# Minibinder mutations at the surface of an Apibacter muscae N-acetyltransferase

Target, an N-acetyltransferase from Apibacter muscae: MKKEIKTSNTIHLQPSLENDKILLSPLLKEDFLSLYKVASDPEIWEQHPNQNRWKKEIFEVFFNGAIESKGAFKILDKETNQIIGSTRYYNFNPIENSICIGYTFFSKVCWGKGINPKVKNLMLNYIFKYVTIVYFHVGSENNRSQIAIERLGAKKIDEKEITYYGEKPKLNFIYKIDKSEWSNS

Starting design, a 69-residue minibinder: MIYRGGYLFTEEEARELLEAVPSAEAFEAVARRIGLTPAQARKLRRQLRDQIAGNGTADFDIIFGIYRR

Backbone model:
């Protein structure tokens, strides 16, 4: 008989997190159309392993997984009150005391403005109250994400070739931040 | 050990479950062998199917967040 593990290792994975310009709020089912407006641009996915996510039927599956995960956020620009992207906590491991951050994408207008590191900073400051290790999985061609997490002090620890459906194998990098090395930039 | 859906699995158990996801019958047989009820098995299979579809891969390390050195 399998025992369910629900006790002291339960972490609230969808808190409201914010700074002066950005608000992360729980992703809700009613956010689909607003988030899809961002996600429907194929250029957003060009550096991602799954380049077809701009297609509505593909994005809908991704979105449903995000809702079911109970770890996904919408990212709001506080000045415009518009959804500008999404990010997620996932794969909490209570034995290693670790979690992953990923599934991150932004509207193209946000690129090159330092928003990704600020979002990750908010998430890291929160989650390191509860875990000691954070991992990131990043495609080897996803230079924007690599730069963002490297600026936060993440160290590349592994590479793995992943075969995505309908695509040739693609190289992924695995990055890690230990709580003991975390700096609040 | 691998944590998913509120349960702990060995790597062997998680691999067998992941490999069985395409067939409801196969998945339920594996799940029953490792001690899940039919309801638990159906819920877990749905979650894994959604993760596979959302990621575009059934890679064990991607789905379960496992890192080896």
């Amino acid at each position: 008989m399998k025992k369910e593990i629900k006790t002291s290792n339960t972490i609230h994975l969808q808190p409201s997190l914010e700074n002066d310009k950005i608000l992360l709020s729980p992703l809700l089912k009613e956010d689909f159309l607003s988030l899809y407006k961002v996600a429907s641009d194929p250029e957003i996915w060009e550096q991602h392993p799954n380049q077809n996510r701009w297609k509505k039927e593909i994005f809908e599956v991704f979105f449903n997984g995000a809702i079911e995960s109970k770890g996904a956020f919408k990212i709001l620009d506080k000045e415009t009150n518009q959804i500008i992207g999404s990010t997620r906590y996932y794969n909490f491991n209570p034995i290693e005391n670790s979690i992953c951050i990923g599934y991150t994408f932004f509207s193209k207008v946000c690129w090159g403005k330092g928003i990704n590191p600020k979002v990750k900073n908010l998430m890291l400051n929160y989650i390191f109250k509860y875990v000691t290790i954070v991992y990131f999985h990043v495609g080897s061609e996803n230079n924007r994400s690599q730069i963002a997490i490297e600026r936060l002090g993440a160290k590349k620890i592994d590479e793995k070739e992943i075969t995505y459906y309908g695509e040739k194998p693609k190289l992924n990098f695995i990055y890690k931040i230990d709580k003991s090395e975390w700096s609040n930039s | 050990m691998i944590y998913r859906g509120g349960y702990l699995f060995t790597e062997e158990e998680a691999r067998e479950l992941l490999e069985a996801v395409p067939s409801a019958e196969a998945f339920e047989a594996v799940a029953r062998r490792i001690g899940l009820t039919p309801a638990q098995a159906r819920k877990l299979r749905r979650q894994l199917r959604d993760q596979i579809a959302g990621n575009g891969t059934a890679d064990f390390d991607i789905i379960f967040g496992i890192y080896r050195r």

The target site included the N-terminal loop M1–K6, a helix bearing V61, N64, G65 and E68, and the stretch Y90–E96. It extended to strand residues such as Y135, H137 and K160, and to loops around R53, Y103 and Y165.

All structures and outcomes were computed, not measured, with each change judged by how a model rated the predicted interface. In each round a script mutated the best binder so far, called the reference.

## The target's strands and surrounding loops

Round 1 introduced G56M and Y67H, both in binder loops. The starting design had no reliable pose, so neither old residue had known contacts. The variant ranked better and became the reference. Binder M56 formed a backbone-to-backbone hydrogen bond with target Y165, while H67 packed against target Y135, H137 and I174 and hydrogen-bonded to H137. A compact ring with polar nitrogens plausibly suited that partly polar surface, though the two mutations were not tested separately.

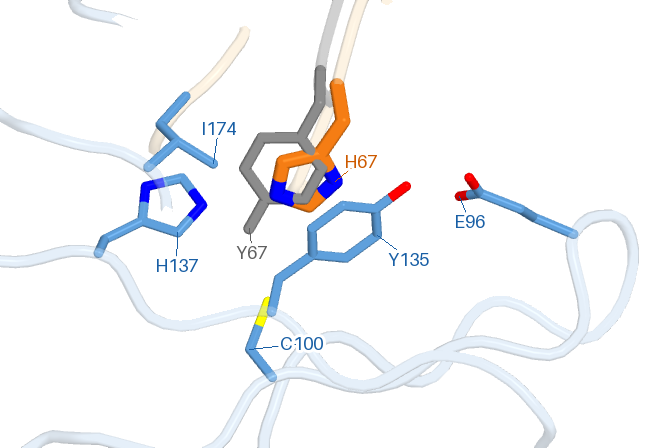
Y67H beside target Y135, H137 and I174, with the old side chain gray, the new one orange and target residues blue. Here and below, any dashes link polar atoms that lie close in one sampled model; some don't hold up in repeat predictions, and the text doesn't count them.

Round 2 combined R46K in the binder's third helix with F64I in its fourth. R46 had formed a salt bridge with target E68, and F64 had grazed target N91. The pair scored far below the reference, and the model could no longer place the binder with confidence. Lysine keeps the charge but lacks arginine's broad hydrogen-bonding head, and isoleucine might have disturbed the binder's own packing. Either could have been responsible.

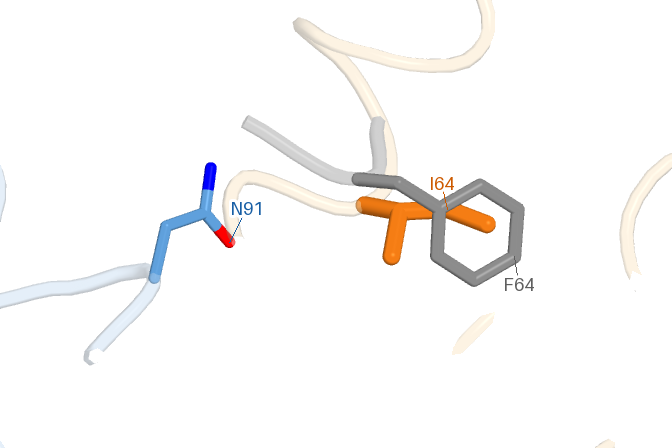
F64I near target N91, overlaid on the reference pose.

Round 3 tried Y3D in the binder's first strand and A58M in a loop. Y3 had rested against target P94, whereas A58 had only brushed target Y165. By the model, this variant was much less likely to bind, and it had no dependable pose. Aspartate may have been a poor substitute for an aromatic ring lying against proline, but the larger residue at 58 could also have contributed.

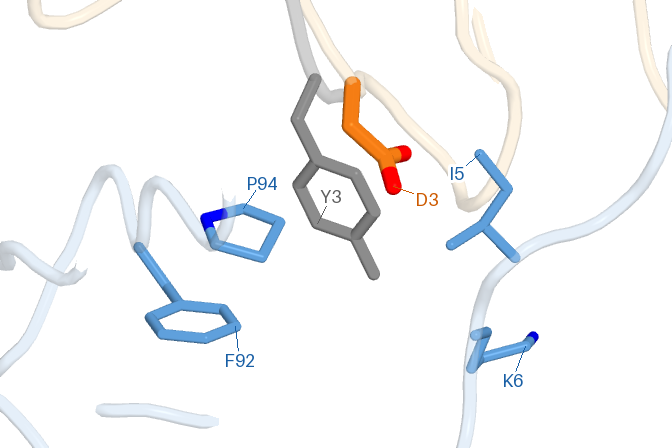
Y3D near target F92 and P94, overlaid on the reference pose.

## The N-terminal loop and the P94 patch

Round 4 paired E13R in the binder's first helix with G35F in a loop. Both old residues had engaged target K2, E13 through a salt bridge and G35 through a backbone hydrogen bond. The result ranked far worse, with no reliable placement. Arginine would have put a positive charge near lysine, and phenylalanine may not have fitted a turn shaped around glycine.

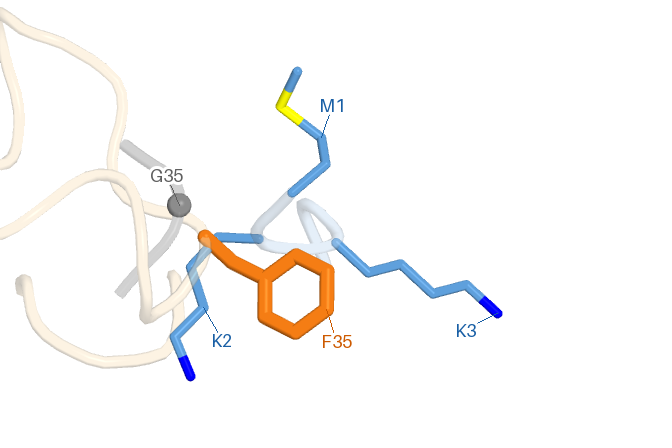
G35F near target M1, K2 and K3, overlaid on the reference pose.

Round 5 made Y3D alone, replacing the ring that lay on target P94. It was expected to reduce affinity sharply, and the pose again became uncertain. This mutation was therefore sufficient to explain round 3, leaving the effect of A58M unknown. The proline patch probably needed a nonpolar face that a short, charged side chain could not supply.

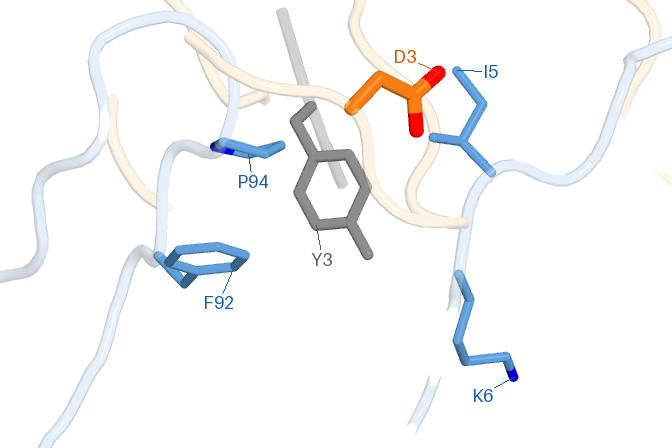
Y3D beside target I5, K6, F92 and P94, overlaid on the reference pose.

Round 6 brought L8Y to the binder's second strand and D50Y to its third helix. L8 had packed on target I5 and I95, with a backbone hydrogen bond to K2, and D50 had sat near the like charge of target E68. The variant was far superior by the score, and both mutations were kept.

Binder Y8 now covered target P94 as well as I5 and I95, and Y50 lay against target N64, G65 and E68. Binder E13 gained a salt bridge to target K3, although G6 and Y7 lost contacts with the same loop. Wider nonpolar coverage and relief of charge repulsion were both plausible causes, and their shares could not be separated.

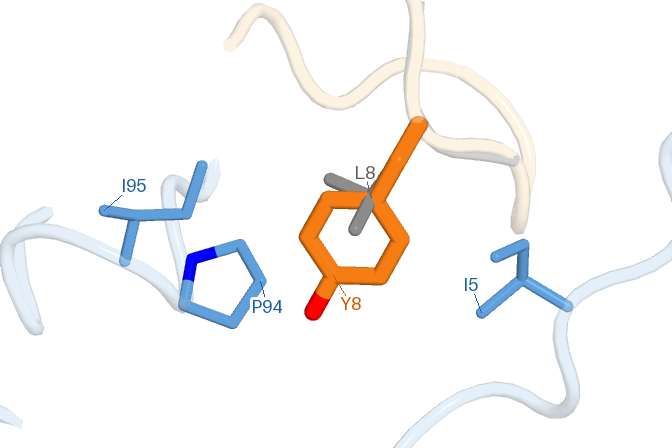
L8Y with target I5, P94 and I95.

## Around R53, Y103 and K3

Round 7 tested E13D and G54P. Binder E13 had paired with target K3, and the backbone of G54, in the third helix, had hydrogen-bonded to target R53. The variant scored far below the reference. D13 paired with target K2 instead, P54 made only a glancing contact with target Y165, and binder R4 lost its hydrogen bond to target N91. Proline's rigid ring may have distorted the helix, while the shorter acid may have shifted the pairing with the target's loop.

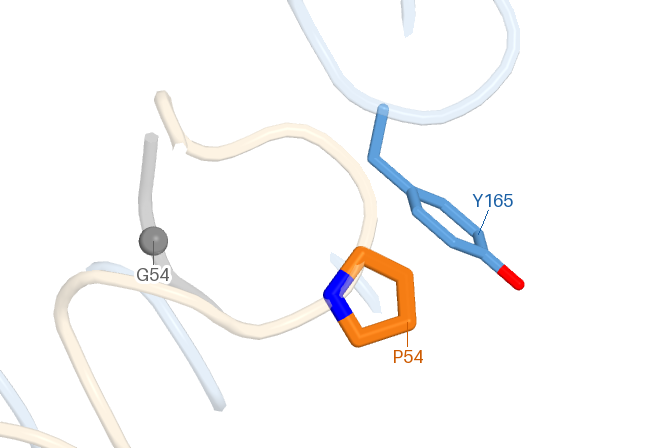
G54P near target Y165, with the earlier binder overlaid on the new pose.

Round 8 made N55L in the third helix, where asparagine had both packed against and hydrogen-bonded to target Y103. The ranking was essentially unchanged, and the reference stayed. Leucine kept the packing without the hydrogen bond, and binder R69 lost its salt bridge to target D158. Nonpolar contact with the tyrosine ring apparently served about as well as the polar interaction.

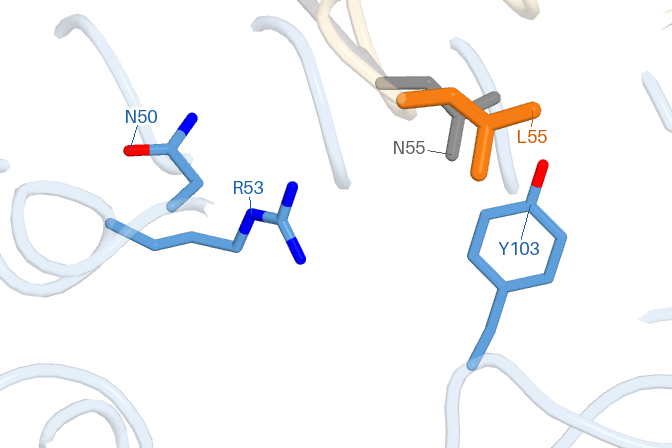
N55L among target N50, R53 and Y103.

Round 9 combined I34M, G35A and F64L. Binder I34, in the second helix, had packed on target K3, while G35 had lightly touched target M1–K3 and F64 had skimmed target N91. The trio was inferior by the score. M34 and A35 only grazed K3, and L64 remained marginal at N91. The bond from binder R4 to N91 disappeared, as did R69's contacts with target D158. Small shifts in the binder's fold may have loosened the fit, but no single mutation could be blamed.

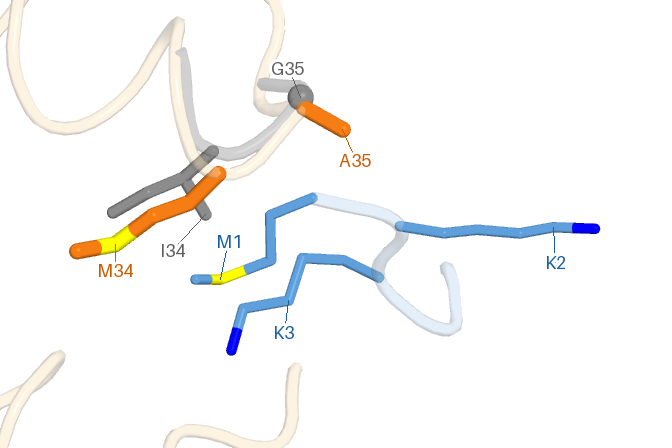
I34M and G35A beside target M1, K2 and K3.

Round 10 made V30A and I34L in the second helix, together with N55L. V30 had no persistent target contact, I34 had packed on target K3, and N55 had bonded to target Y103. The model rated this variant more likely to bind, and all three mutations were carried forward.

Neither A30 nor L34 steadily touched the target, and L55 packed on Y103. Binder Y50 gained contact with target V61 and M56 with target P49, while T57, D59 and R69 lost some packing. Since N55L alone had been neutral, the gain probably involved the second-helix changes, perhaps through repacking within the binder.

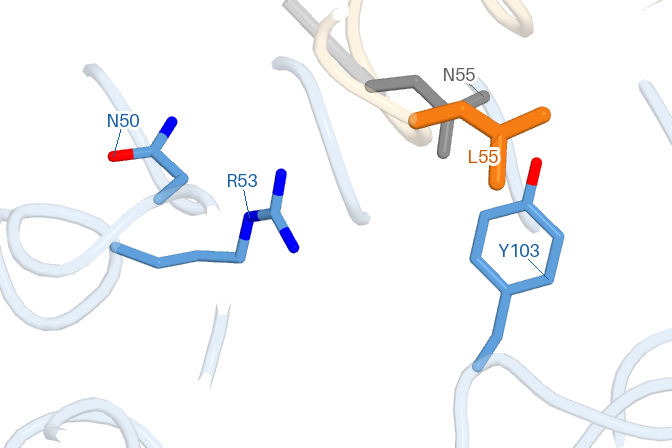
N55L against target Y103, with N50 and R53 nearby.

## The Y165 loop, the E68 helix and N91

Round 11 made P22R at a binder loop position with no lasting target contact. It ranked better and became the reference. R22 only brushed target Y165. Elsewhere, binder Y8 gained packing on target K6 and L36 on target K3, while M56 lost its backbone bond to Y165. The arginine's own contact hardly explained the gain, which may have come from a more flexible loop.

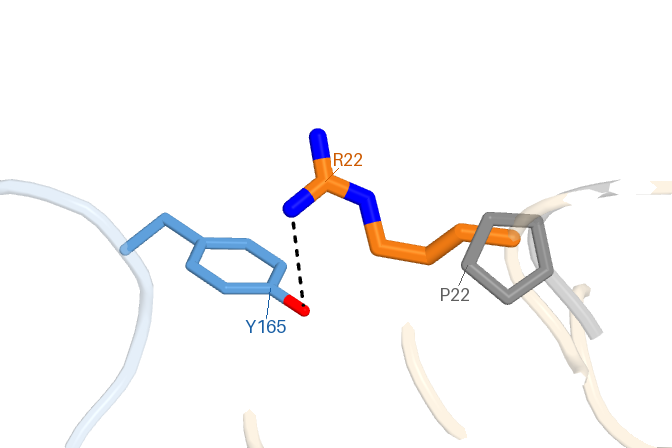
P22R near target Y165.

Round 12 paired G35N with Q51L. Binder G35 had lightly touched target M1–K3, and Q51, in the third helix, had hydrogen-bonded to target N91. Together they were expected to reduce affinity greatly. N35 packed on target M1, but L51 scarcely reached N91, and binder R4 also lost its bond there. Binder Y8 came off target P94 and L36 off target K3, with new contacts forming around residues 54–56. Leucine cannot satisfy an amide, which suggested one cause, although G35N was not ruled out.

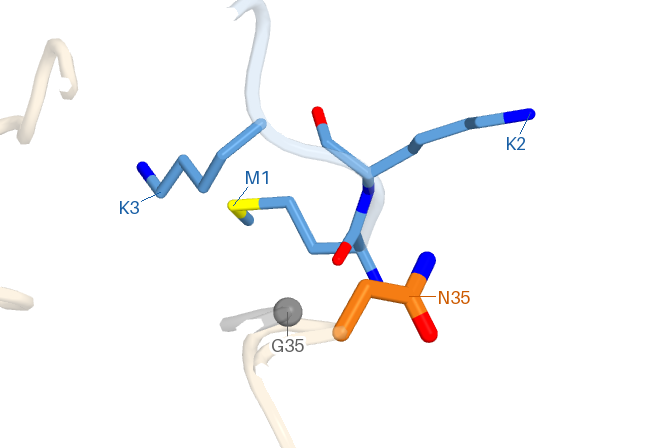
G35N beside target M1, K2 and K3.

Round 13 introduced F9M, Y50L and L55Y. Binder F9, in the second strand, had packed on target K3, Y50 on target V61, N64, G65 and E68, and L55 on target Y90 and Y103. The variant ranked far worse. M9 barely reached K3 and L50 no longer touched V61, while Y55 hydrogen-bonded to both target tyrosines. Binder Y8 and A53 lost backbone bonds to target K3 and R53, respectively. Giving up two aromatic surfaces may have outweighed the new bonds, or the bulkier Y55 may have displaced the binder.

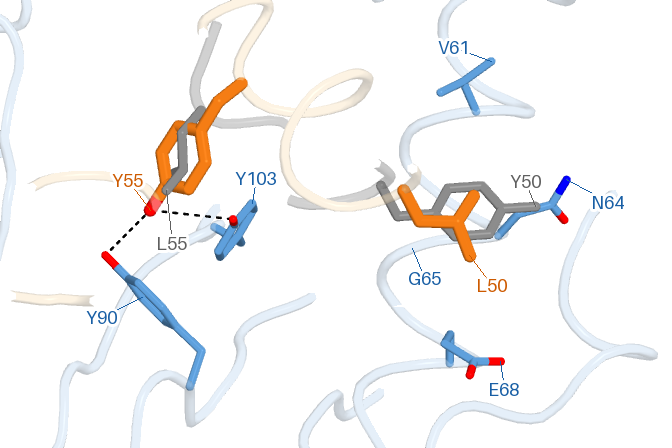
Y50L and L55Y with target V61, N64, G65, E68, Y90 and Y103.

Round 14 made R4L in the first strand and R69Y at the binder's C-terminus. R4 had hydrogen-bonded to target N91, and R69 had lain against target D158. The pair was far inferior by the score and gave no trustworthy pose. R4L seemed the likelier cause, since R69's contact with D158 had lapsed in rounds 8 and 10 without a drop in ranking.

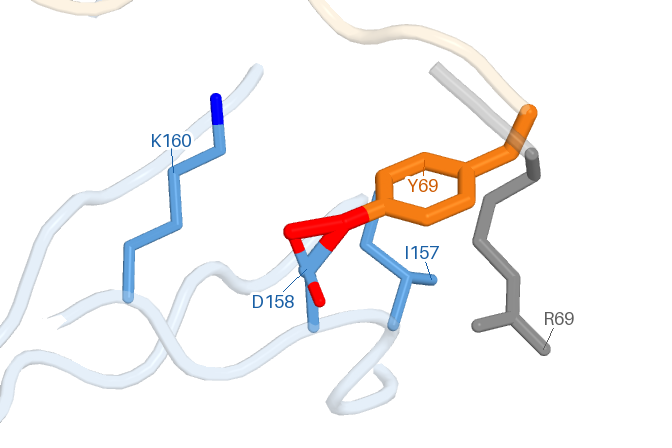
R69Y near target I157, D158 and K160.

Round 15 tested R4I alone, at the binder arginine that bonded to target N91. It scored far below the reference. I4 made no steady target contact, and despite some new contacts elsewhere, binder Y8 left target K6 and P94 while L36 left target K3. Together with round 14, this suggested that arginine's long polar side chain held the binder in register in a way that branched nonpolar residues could not.

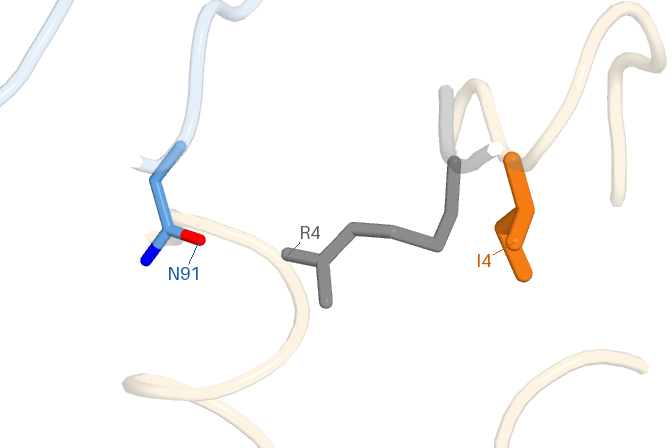
R4I near target N91.

## What the predictions favored

The best design overall came from round 11 and carried L8Y, P22R, V30A, I34L, D50Y, N55L, G56M and Y67H. It ranked far better than the start and had a confidently predicted interface.

Final design: MIYRGGYYFTEEEARELLEAVRSAEAFEAAARRLGLTPAQARKLRRQLRYQIAGLMTADFDIIFGIHRR

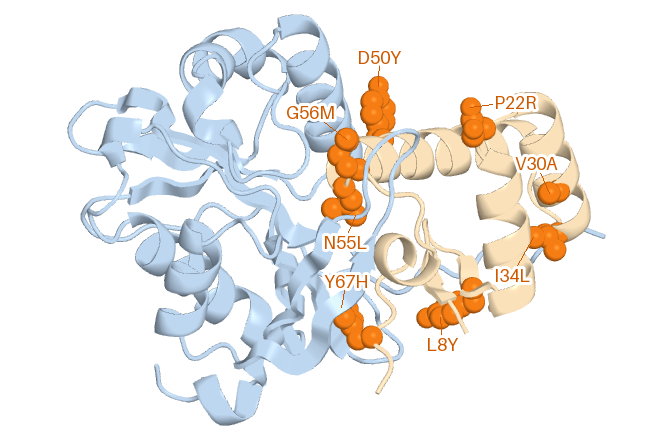
The final complex, with the target pale blue, the binder pale orange and side chains that differ from the start as orange spheres.

Single mutations gave the clearest evidence. The predictions favored an aromatic ring at binder position 3 against target F92 and P94, and arginine at position 4 bonding to target N91. Every variant seen to lose that bond ranked worse. Position 55 accepted asparagine or leucine against target Y103, and arginine was preferred to proline at 22.

Combined mutations gave less certain support for tyrosine at binder position 8 over target P94 and I95, tyrosine at 50 along the target helix, and histidine at 67 beside target H137. The best design also kept Q51 bonded to target N91, F9 against target K3 and M56 against target P49, N50 and Y164. Its charges complemented the target's, with binder E13 meeting K3, R46 meeting E68, and D59 and D61 meeting K160.

The predictions argued most firmly against aspartate at binder position 3 and branched nonpolar residues at 4. More tentatively, they disfavored placing like charges near target E68 or the N-terminal lysines, putting proline at 54, and replacing G35 or F64.